# Reading a Nanobody Interface on RsfS, One Change at a Time

Target, ribosomal silencing factor RsfS from Aeromonadales (possibly one domain of it): MIINTTNEFDTTAKLQEAAIRSLESSKALDIIAIDVKEHSSITDTMLICTGTSNRHVCAIADRLVDYLAKHGIHGVEVDGTAEGKWVLADLGNVMVHIMQDEARQRYQLENLYRCMAAGIDEQ

Binder, the starting nanobody: QVQLQESGGGLVQAGGSLRLSCAASGNLSSIDINGWYRQAPGKEREFVAAIIRRLFFFYADSVKGRFTISRDNAKNTVYLQMNSLKPEDTAVYYCASENLDYWGQGTQVTVSS

A model of the two together, with the target as the first chain:
């Protein structure tokens, strides 16, 4: 969990919008947001976007962390930068997935969340 | 292909605990998304818990605070620690991985009052 002490991103909506601005400025593709509050005690929104290479994915993540730090949000945990195929950034109320297209198509996190919310006998 | 095998089910009295295990084998060197689902008689299979890369944990409202999902990467095994069990937790528990492409055969959990 990230504790916001002196920043303008003190709600999920504001943090989500700031994260999206950073992703857009880094040329991330196909940015979507999914409300996951019902199934997570900490995270309200899952952001998913696409990077075009391992270097681009990692750069998107690095810029996001730097952008948030400049606005008073520190301690963002990031995972997956060694390979750069699927990097996760934990912003607390917002979870960011930065994925190369192959990984995004393979895991289909949007479909996974849908199955969490509903019965799967019809799947 | 990936094979998933659940274990650890059984009969337990209400208020008790069980720990389920899901061992993965086969040619999959890493599994990034793991989950537990359950199906009670006459009901649809429902979500219980999921873990994404040991960083993100998701739980059904009915089990929050009582169940804990975890993963031991060295053993390629996912666990579901179930505490404060209730009769309504009675079901066959299935583990699943990835985009729900792989499922185990299930393990029966029965909670008596």
């Amino acid at each position: 969990m990230i504790i916001n002490t002196t920043n303008e991103f003190d709600t999920t909506a504001k943090l989500q919008e700031a994260a999206i601005r950073s992703l857009e400025s880094s040329k991330a593709l196909d940015i979507i947001a999914i409300d996951v509050k019902e199934h997570s005690s900490i995270t309200d929104t899952m952001l998913i976007c696409t990077g075009t290479s391992n270097r681009h994915v990692c750069a998107i993540a690095d810029r996001l962390v730097d952008y948030l730090a400049k606005h008073g949000i520190h301690g963002v945990e990031v995972d997956g930068t060694a390979e750069g195929k699927w990097v996760l950034a934990d912003l607390g109320n917002v979870m960011v997935h930065i994925m190369q297209d192959e990984a995004r198509q393979r895991y289909q996190l949007e479909n996974l969340y849908r199955c969490m919310a509903a019965g799967i006998d019809e799947q | 292909q990936v094979q998933l095998q659940e274990s650890g089910g059984g009969l337990v009295q209400a208020g008790g605990s069980l720990r389920l295990s899901c061992a993965a084998s086969g040619n999959l060197s890493s599994i990034d998304i793991n989950g537990w689902y359950r199906q009670a008689p006459g009901k649809e299979r429902e979500f219980v818990a999921a873990i994404i890369r040991r960083l993100f944990f998701f739980y059904a409202d009915s089990v929050k605070g009582r169940f804990t999902i975890s993963r031991d990467n060295a053993k390629n095994t996912v666990y579901l620690q179930m505490n404060s069990l209730k009769p309504e937790d009675t079901a066959v528990y299935y583990c699943a991985s990835e985009n729900l492409d792989y499922w185990g055969q299930g393990t029966q959990v029965t909670v008596s009052s």

RsfS is known for binding the large ribosomal subunit and hindering its pairing with the small one. Residues are numbered sequentially along each chain shown, not by an antibody scheme.

What does the nanobody face? The target's site combines strands, helices and loops. Trp86, Leu88 and Met95 on strands, with Leu112, Cys115 and Met116 on helices, offer greasy surface. Tyr107 adds an aromatic ring, Asp79 a negative charge, and His39 and Ser40 a more polar edge. In the starting model, the binder's first recognition loop (CDR1) lies near Trp86 and Tyr107, its second (CDR2) runs from Asp79 to His39, and its third (CDR3) meets Tyr107, Leu112 and Cys115.

Structures and outcomes alike are computed, the outcomes from scores of the modelled interface; nothing here is measured in an experiment. Each step is compared with the working design, the best found so far.

## Arg53→Tyr

Position 53 lies in CDR2. What happens when a long, positively charged side chain becomes an aromatic, uncharged one?

Prediction: Arg53→Tyr is inferior by the score, and the working design stays as it was. Arg53 forms a salt bridge with the target's Asp79, hydrogen-bonds to the backbone of Trp86, and rests against Trp86 and Leu88. The model gives no trustworthy placement for Tyr53, so its contacts cannot be read. A likely reason for the loss is that tyrosine has no positive charge to offer Asp79.

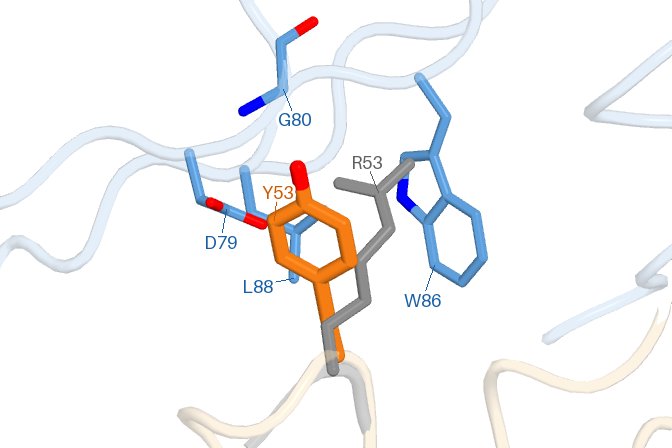
Close-up of Arg53→Tyr, with the variant laid onto the earlier design's pose: old side chain gray, new one orange, and target residues Asp79, Gly80, Trp86 and Leu88 blue. Throughout, dashed lines are the polar contacts of just the one model drawn; the text goes by what most predictions agree on, which may be fewer bonds.

## Phe58→Asn

Further along CDR2, can a small polar side chain stand in for a large aromatic one?

Prediction: with Phe58→Asn, predicted binding is reduced, and the change is not kept. Phe58 touches the target's Val36, His39, Ser40, Met95 and Met116. Asn58 comes without a reliable pose. Asparagine is probably too polar to replace phenylalanine beside Val36 and the two methionines.

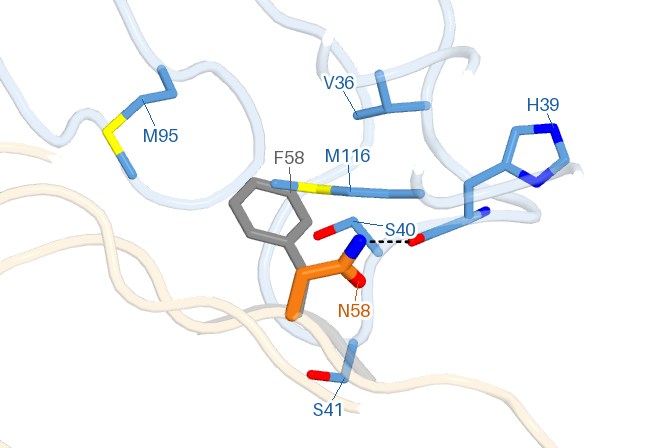
Close-up of Phe58→Asn with target residues Val36, His39, Ser40, Ser41, Met95 and Met116.

## Asp32→His, Arg53→Lys, Phe58→Tyr

Three changes arrive together: one in CDR1 that removes a negative charge, and two in CDR2, one keeping a positive charge and one adding a hydroxyl to an aromatic ring. Do they help as a set?

Prediction: the trio comes out behind, and the working design is unchanged. Before the step, Asp32 hydrogen-bonds to the target's Tyr107 and touches Trp86, Arg53 bridges to Asp79, and Phe58 sits among Val36, His39, Ser40, Met95 and Met116. None of the three new side chains is placed with confidence. The contacts therefore do not explain the result, and the loss cannot be pinned on any one change.

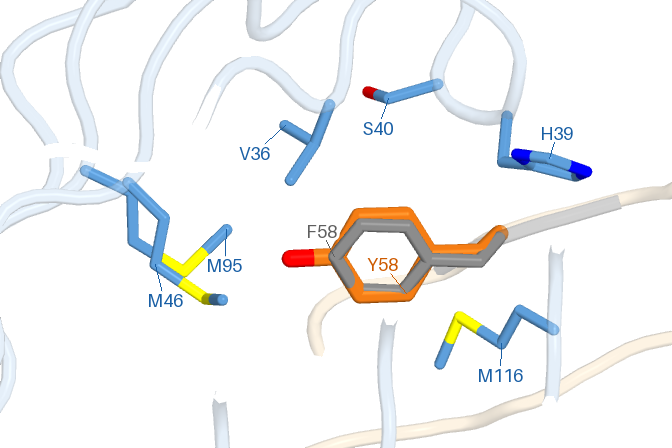
Close-up of Phe58→Tyr, with the variant laid onto the earlier design's pose, and target residues Val36, His39, Ser40, Met46, Met95 and Met116.

## Arg53→Lys, Phe56→Trp, Asp101→Glu

Here is lysine at 53 again, in new company: a larger aromatic at 56 in CDR2, and a slightly longer acid at 101 in CDR3. Does the company matter?

Prediction: this set is superior by the score, and all three changes join the working design. Lys53 still touches the target's Asp79, Trp86 and Leu88 and keeps the hydrogen bond to Trp86's backbone. Phe56 had rested against Leu88, Asp90 and Met95; Trp56 instead meets Thr43, Met46, Met95 and His97, with a hydrogen bond to Thr43. Residue 101 has no steady target contact before or after. The broader contacts of Trp56 may contribute, but the three changes are not separated, so none earns sole credit.

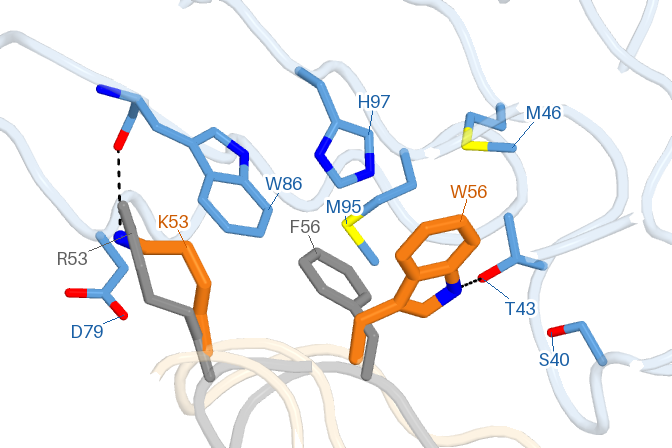
Close-up of Phe56→Trp and Arg53→Lys with target residues Ser40, Thr43, Met46, Asp79, Trp86, Met95 and His97.

## Ile52→Tyr

At the start of CDR2, is there room for a ring where a branched aliphatic side chain sits?

Prediction: Ile52→Tyr underperforms in silico by a wide margin, so isoleucine stays. Ile52 rests against the target's Trp86, while Tyr52 has no dependable modelled position. The bulk of tyrosine, perhaps with its added polarity, may suit this spot poorly.

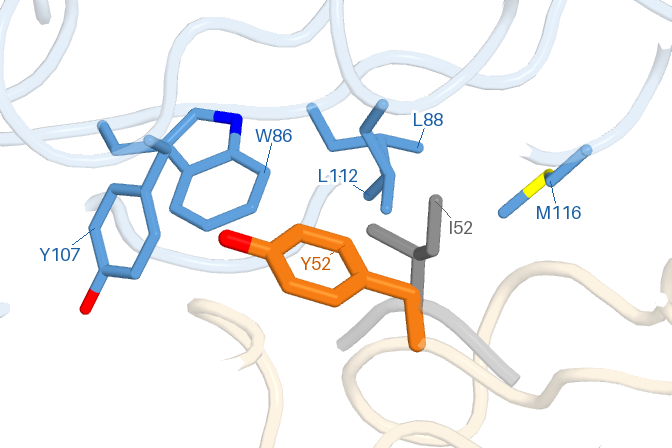
Close-up of Ile52→Tyr, with the variant laid onto the earlier design's pose, and target residues Trp86, Leu88, Tyr107, Leu112 and Met116.

## Ile33→Gly

In CDR1, what is lost when a side chain is all but deleted?

Prediction: a large predicted loss follows Ile33→Gly, and the working design keeps Ile33. That isoleucine touches the target's Trp86, Tyr107 and Leu112. Glycine has no side chain with which to replace those greasy contacts, the probable reason for the drop, although the variant's pose is itself uncertain.

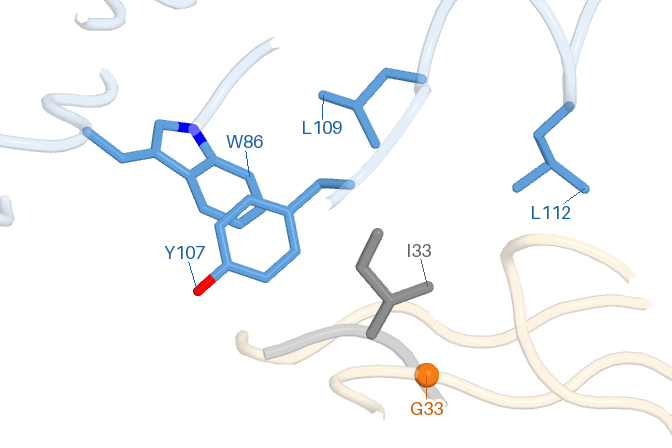
Close-up of Ile33→Gly with target residues Trp86, Tyr107, Leu109 and Leu112.

## Lys53→Leu, Tyr59→Val, Asn99→Phe

Now two changes in CDR2 and one in CDR3 all lean greasy. Is more hydrophobic surface simply better?

Prediction: predicted binding is greatly reduced, and none of the three is adopted. Lys53 contacts the target's Asp79, Trp86 and Leu88, Tyr59 shares a backbone-to-backbone hydrogen bond with His39, and Asn99 hydrogen-bonds to the backbones of Arg106 and Tyr107. The variant's placement is too uncertain to show which of these survive. Losing lysine's charge near Asp79 may hurt, but the step does not isolate it.

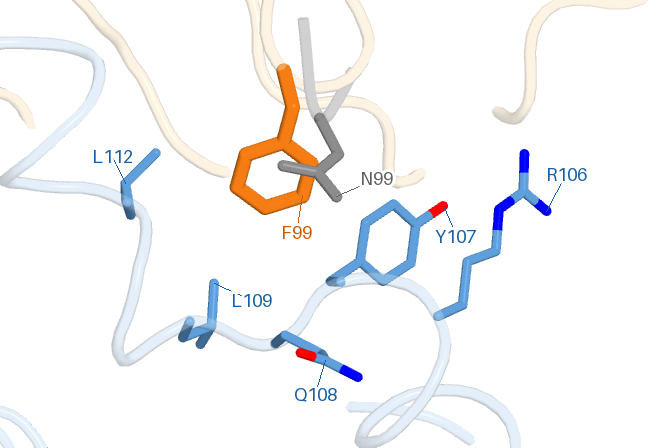
Close-up of Asn99→Phe with target residues Arg106, Tyr107, Gln108, Leu109 and Leu112.

## Asp32→Ser, Arg54→Ile, Phe57→Thr

This set trims an acid in CDR1 and, in CDR2, swaps a positive charge for an aliphatic chain and an aromatic ring for a small polar group. Where does that leave the interface?

Prediction: the combination is outperformed by the working design, which carries on unchanged. Asp32 had touched the target's Trp86 and hydrogen-bonded to Tyr107; Ser32 meets only Tyr107. Arg54 had held Asp79 through a salt bridge and a backbone hydrogen bond, whereas Ile54 has no steady contact. Residue 57 makes only marginal contact either way. Lys53 gains a salt bridge with Asp79, yet the score still falls. The missing charge at 54 is a plausible contributor, not a proven one.

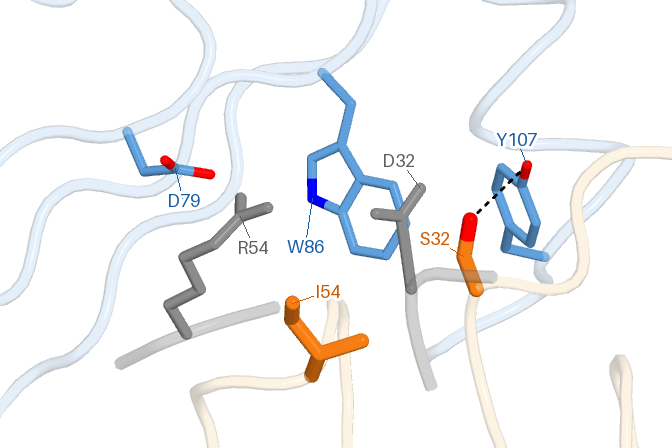
Close-up of Asp32→Ser and Arg54→Ile with target residues Asp79, Trp86 and Tyr107.

## Lys53→Tyr

With lysine now at position 53, how does tyrosine fare there on its own?

Prediction: it comes out far behind, and Lys53 remains. Lysine touches the target's Asp79, Trp86 and Leu88 and hydrogen-bonds to Trp86's backbone; the model cannot place Tyr53 reliably. As with the earlier arginine, the likely cost is a positive charge removed from beside Asp79.

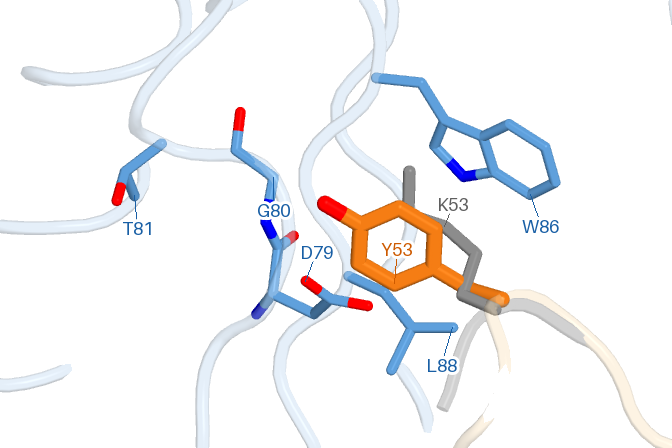
Close-up of Lys53→Tyr, with the variant laid onto the earlier design's pose, and target residues Asp79, Gly80, Thr81, Trp86 and Leu88.

## Ile33→Leu, Arg54→Glu, Glu98→Leu

One change in CDR1 is nearly conservative, one in CDR2 reverses a charge, and one in CDR3 replaces an acid with a greasy chain. Can the interface absorb all three?

Prediction: the set is inferior by the score and is set aside. The binder also shifts to a different pose, so the comparison is not purely local. Leu33 touches the target's Trp86 and Leu109, Glu54 loses Arg54's links to Asp79, and Leu98 meets Trp86 and Tyr107 but gives up Glu98's salt bridge with Arg106. Two lost charge pairings are a reasonable suspicion, though the changes cannot be told apart.

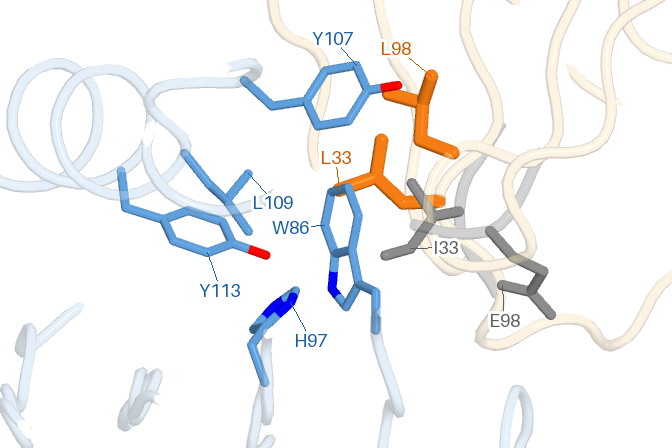
Close-up of Ile33→Leu and Glu98→Leu, with the old binder laid onto the new pose, and target residues Trp86, His97, Tyr107, Leu109 and Tyr113.

## Glu98→Ser

What if the acid in CDR3 alone is replaced, by something small and neutral?

Prediction: Glu98→Ser brings a large predicted loss, and Glu98 is retained. Glutamate forms a salt bridge with the target's Arg106 and touches Tyr107. Serine carries no charge to pair with that arginine, which probably explains much of the drop; its own pose is not reliable.

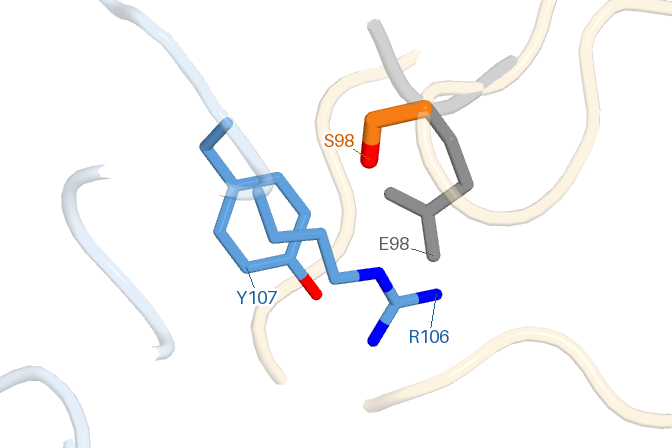
Close-up of Glu98→Ser, with the variant laid onto the earlier design's pose, and target residues Arg106 and Tyr107.

## Ser30→Glu

At the edge of CDR1, does a longer, negatively charged side chain find anything to do?

Prediction: predicted binding is essentially unchanged, and serine stays in the working design. Ser30 only grazes the target's Arg106, and Glu30 makes no steady contact at all. With so little at stake in either version, a flat result is unsurprising.

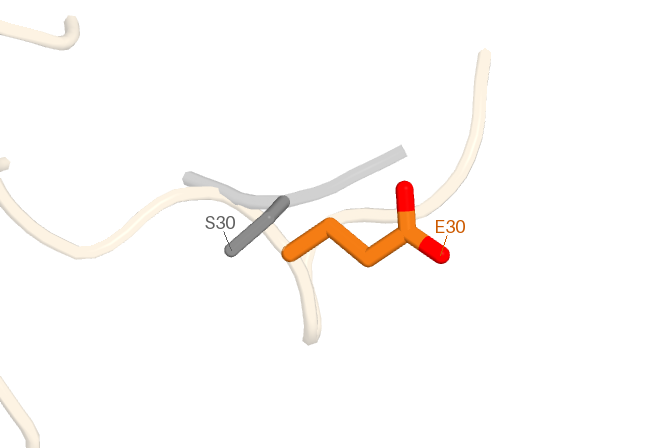
Close-up of Ser30→Glu, where no target residue is close enough to be drawn.

## Asp32→Gln

Position 32 in CDR1 returns, this time alone. Is a longer, neutral amide a fair exchange for an acid?

Prediction: Asp32→Gln outperforms the working design in silico and is carried forward. Asp32 touches the target's Trp86 and hydrogen-bonds to Tyr107. Gln32 gives up that hydrogen bond but rests against both residues, while the backbone of Ser30 gains a hydrogen bond to Tyr107. Glutamine's extra length may help it cover the two aromatic side chains.

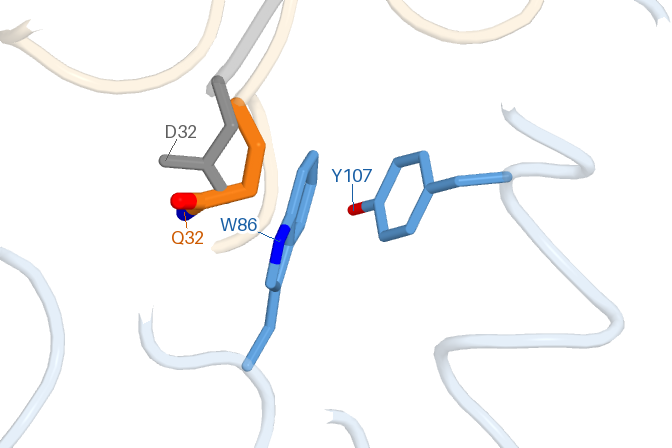
Close-up of Asp32→Gln with target residues Trp86 and Tyr107.

## Phe58→Leu

Position 58 in CDR2 also comes back. Can a smaller side chain serve there if it stays nonpolar?

Prediction: a large predicted gain, and Leu58 enters the working design. Phe58 touches the target's His39, Ser40, Tyr113 and Met116; Leu58 keeps all but Tyr113. Around it, Phe47 now meets His39, Trp56 reaches Val36, and Lys64 hydrogen-bonds to Glu38's backbone, while Ser30's bond to Tyr107 disappears. Perhaps the smaller, still greasy side chain lets its neighbors settle more closely.

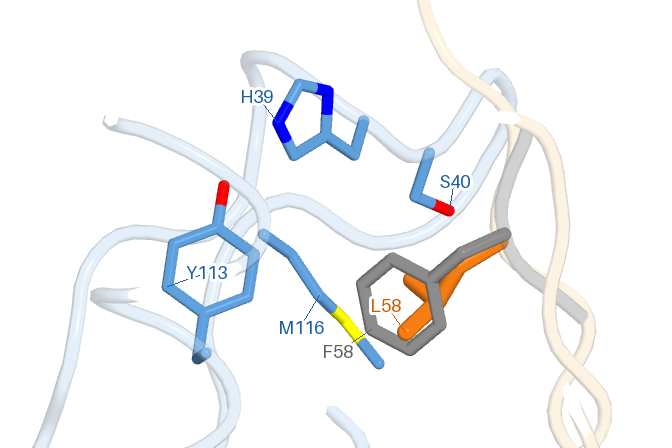
Close-up of Phe58→Leu with target residues His39, Ser40, Tyr113 and Met116.

## Asn99→Gln

In CDR3, does an amide remain useful when its side chain grows a little longer?

Prediction: Asn99→Gln falls far behind in the prediction, so asparagine is kept. Asn99 rests against the target's Tyr107, and Gln99 has no dependable pose. Because the amide group is preserved, added length is the likelier problem.

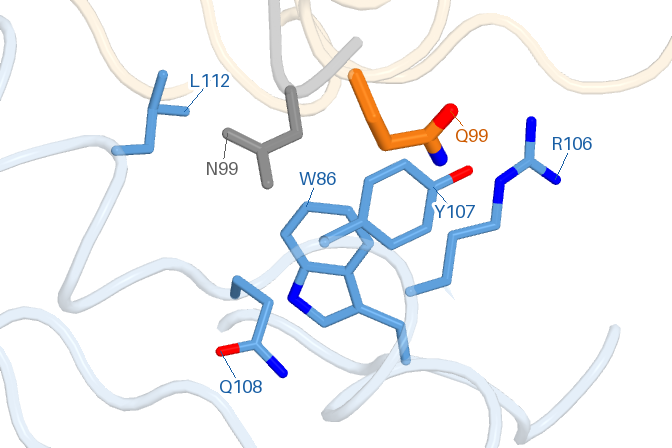
Close-up of Asn99→Gln, with the variant laid onto the earlier design's pose, and target residues Trp86, Arg106, Tyr107, Gln108 and Leu112.

## Leu55→Asp

In the middle of CDR2, can an acid replace a greasy side chain?

Prediction: predicted binding is strongly reduced, and Leu55 stays. Leucine touches the target's Glu77, Val78, Asp79 and Leu88. Asp55 cannot be placed with confidence, but a negative charge near Glu77 and Asp79 would be expected to meet repulsion.

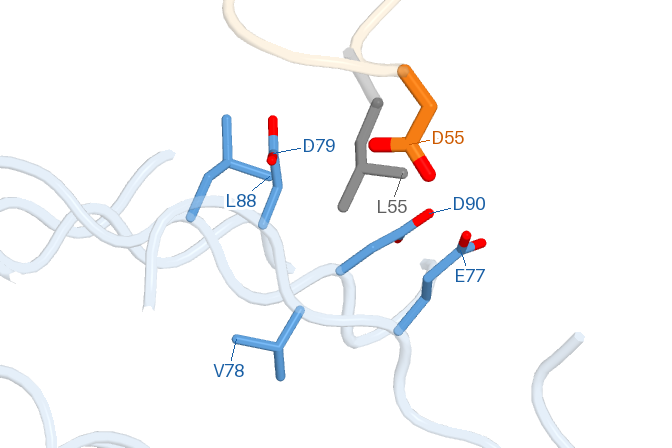
Close-up of Leu55→Asp, with the variant laid onto the earlier design's pose, and target residues Glu77, Val78, Asp79, Leu88 and Asp90.

## The Best Design and What This Target Wants

The best design is the working design after Phe58→Leu. It differs from the start by Asp32→Gln, Arg53→Lys, Phe56→Trp, Phe58→Leu and Asp101→Glu, and is far superior by the score.

Binder, the best design: QVQLQESGGGLVQAGGSLRLSCAASGNLSSIQINGWYRQAPGKEREFVAAIIKRLWFLYADSVKGRFTISRDNAKNTVYLQMNSLKPEDTAVYYCASENLEYWGQGTQVTVSS

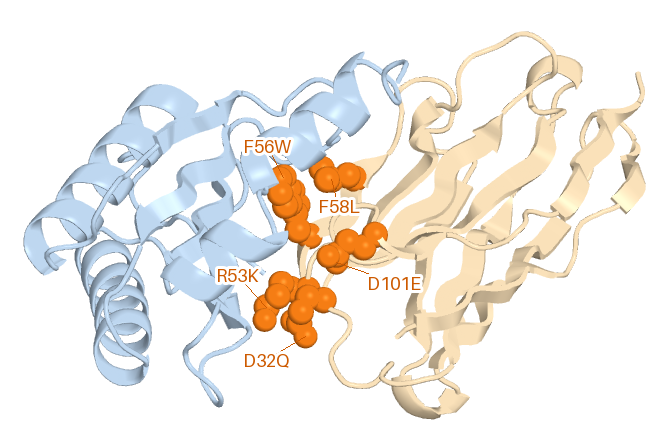
The whole final complex, with the target pale blue, the binder pale orange, and the side chains that differ from the start shown as orange spheres.

What do the predictions favor in a binder for this site? Beside the target's Asp79, a positive charge at binder position 53: tyrosine loses to both arginine and lysine. Arginine at 54 also pairs with Asp79, and both sets that replace it score worse, though other changes came along. Across the site, Glu98 answers Arg106, and losing that acid is costly on its own.

Between these charges, the predictions favor fitted greasy contacts. Ile33 and Ile52 serve Trp86, with Ile33 also reaching Tyr107 and Leu112. Leu55 belongs near Val78 and Leu88, where an acid is a poor choice. Position 58 does best with leucine, beside His39, Ser40 and Met116; asparagine fails there, and tyrosine fails as part of a set. Tryptophan at 56 looks promising near Met46, Met95 and Thr43, but it was never tested alone.

Near Tyr107, size needs care. Glutamine suits position 32, while histidine and serine appear only in losing sets. Asparagine suits 99, where even glutamine is too much of a change. Position 30 seems to matter little, at least for serine against glutamate.

The things to avoid, then, are unpaired charges, acids beside Glu77 and Asp79, and bulk added without regard to fit. These are lessons from predictions, and whether any of these designs binds remains unknown.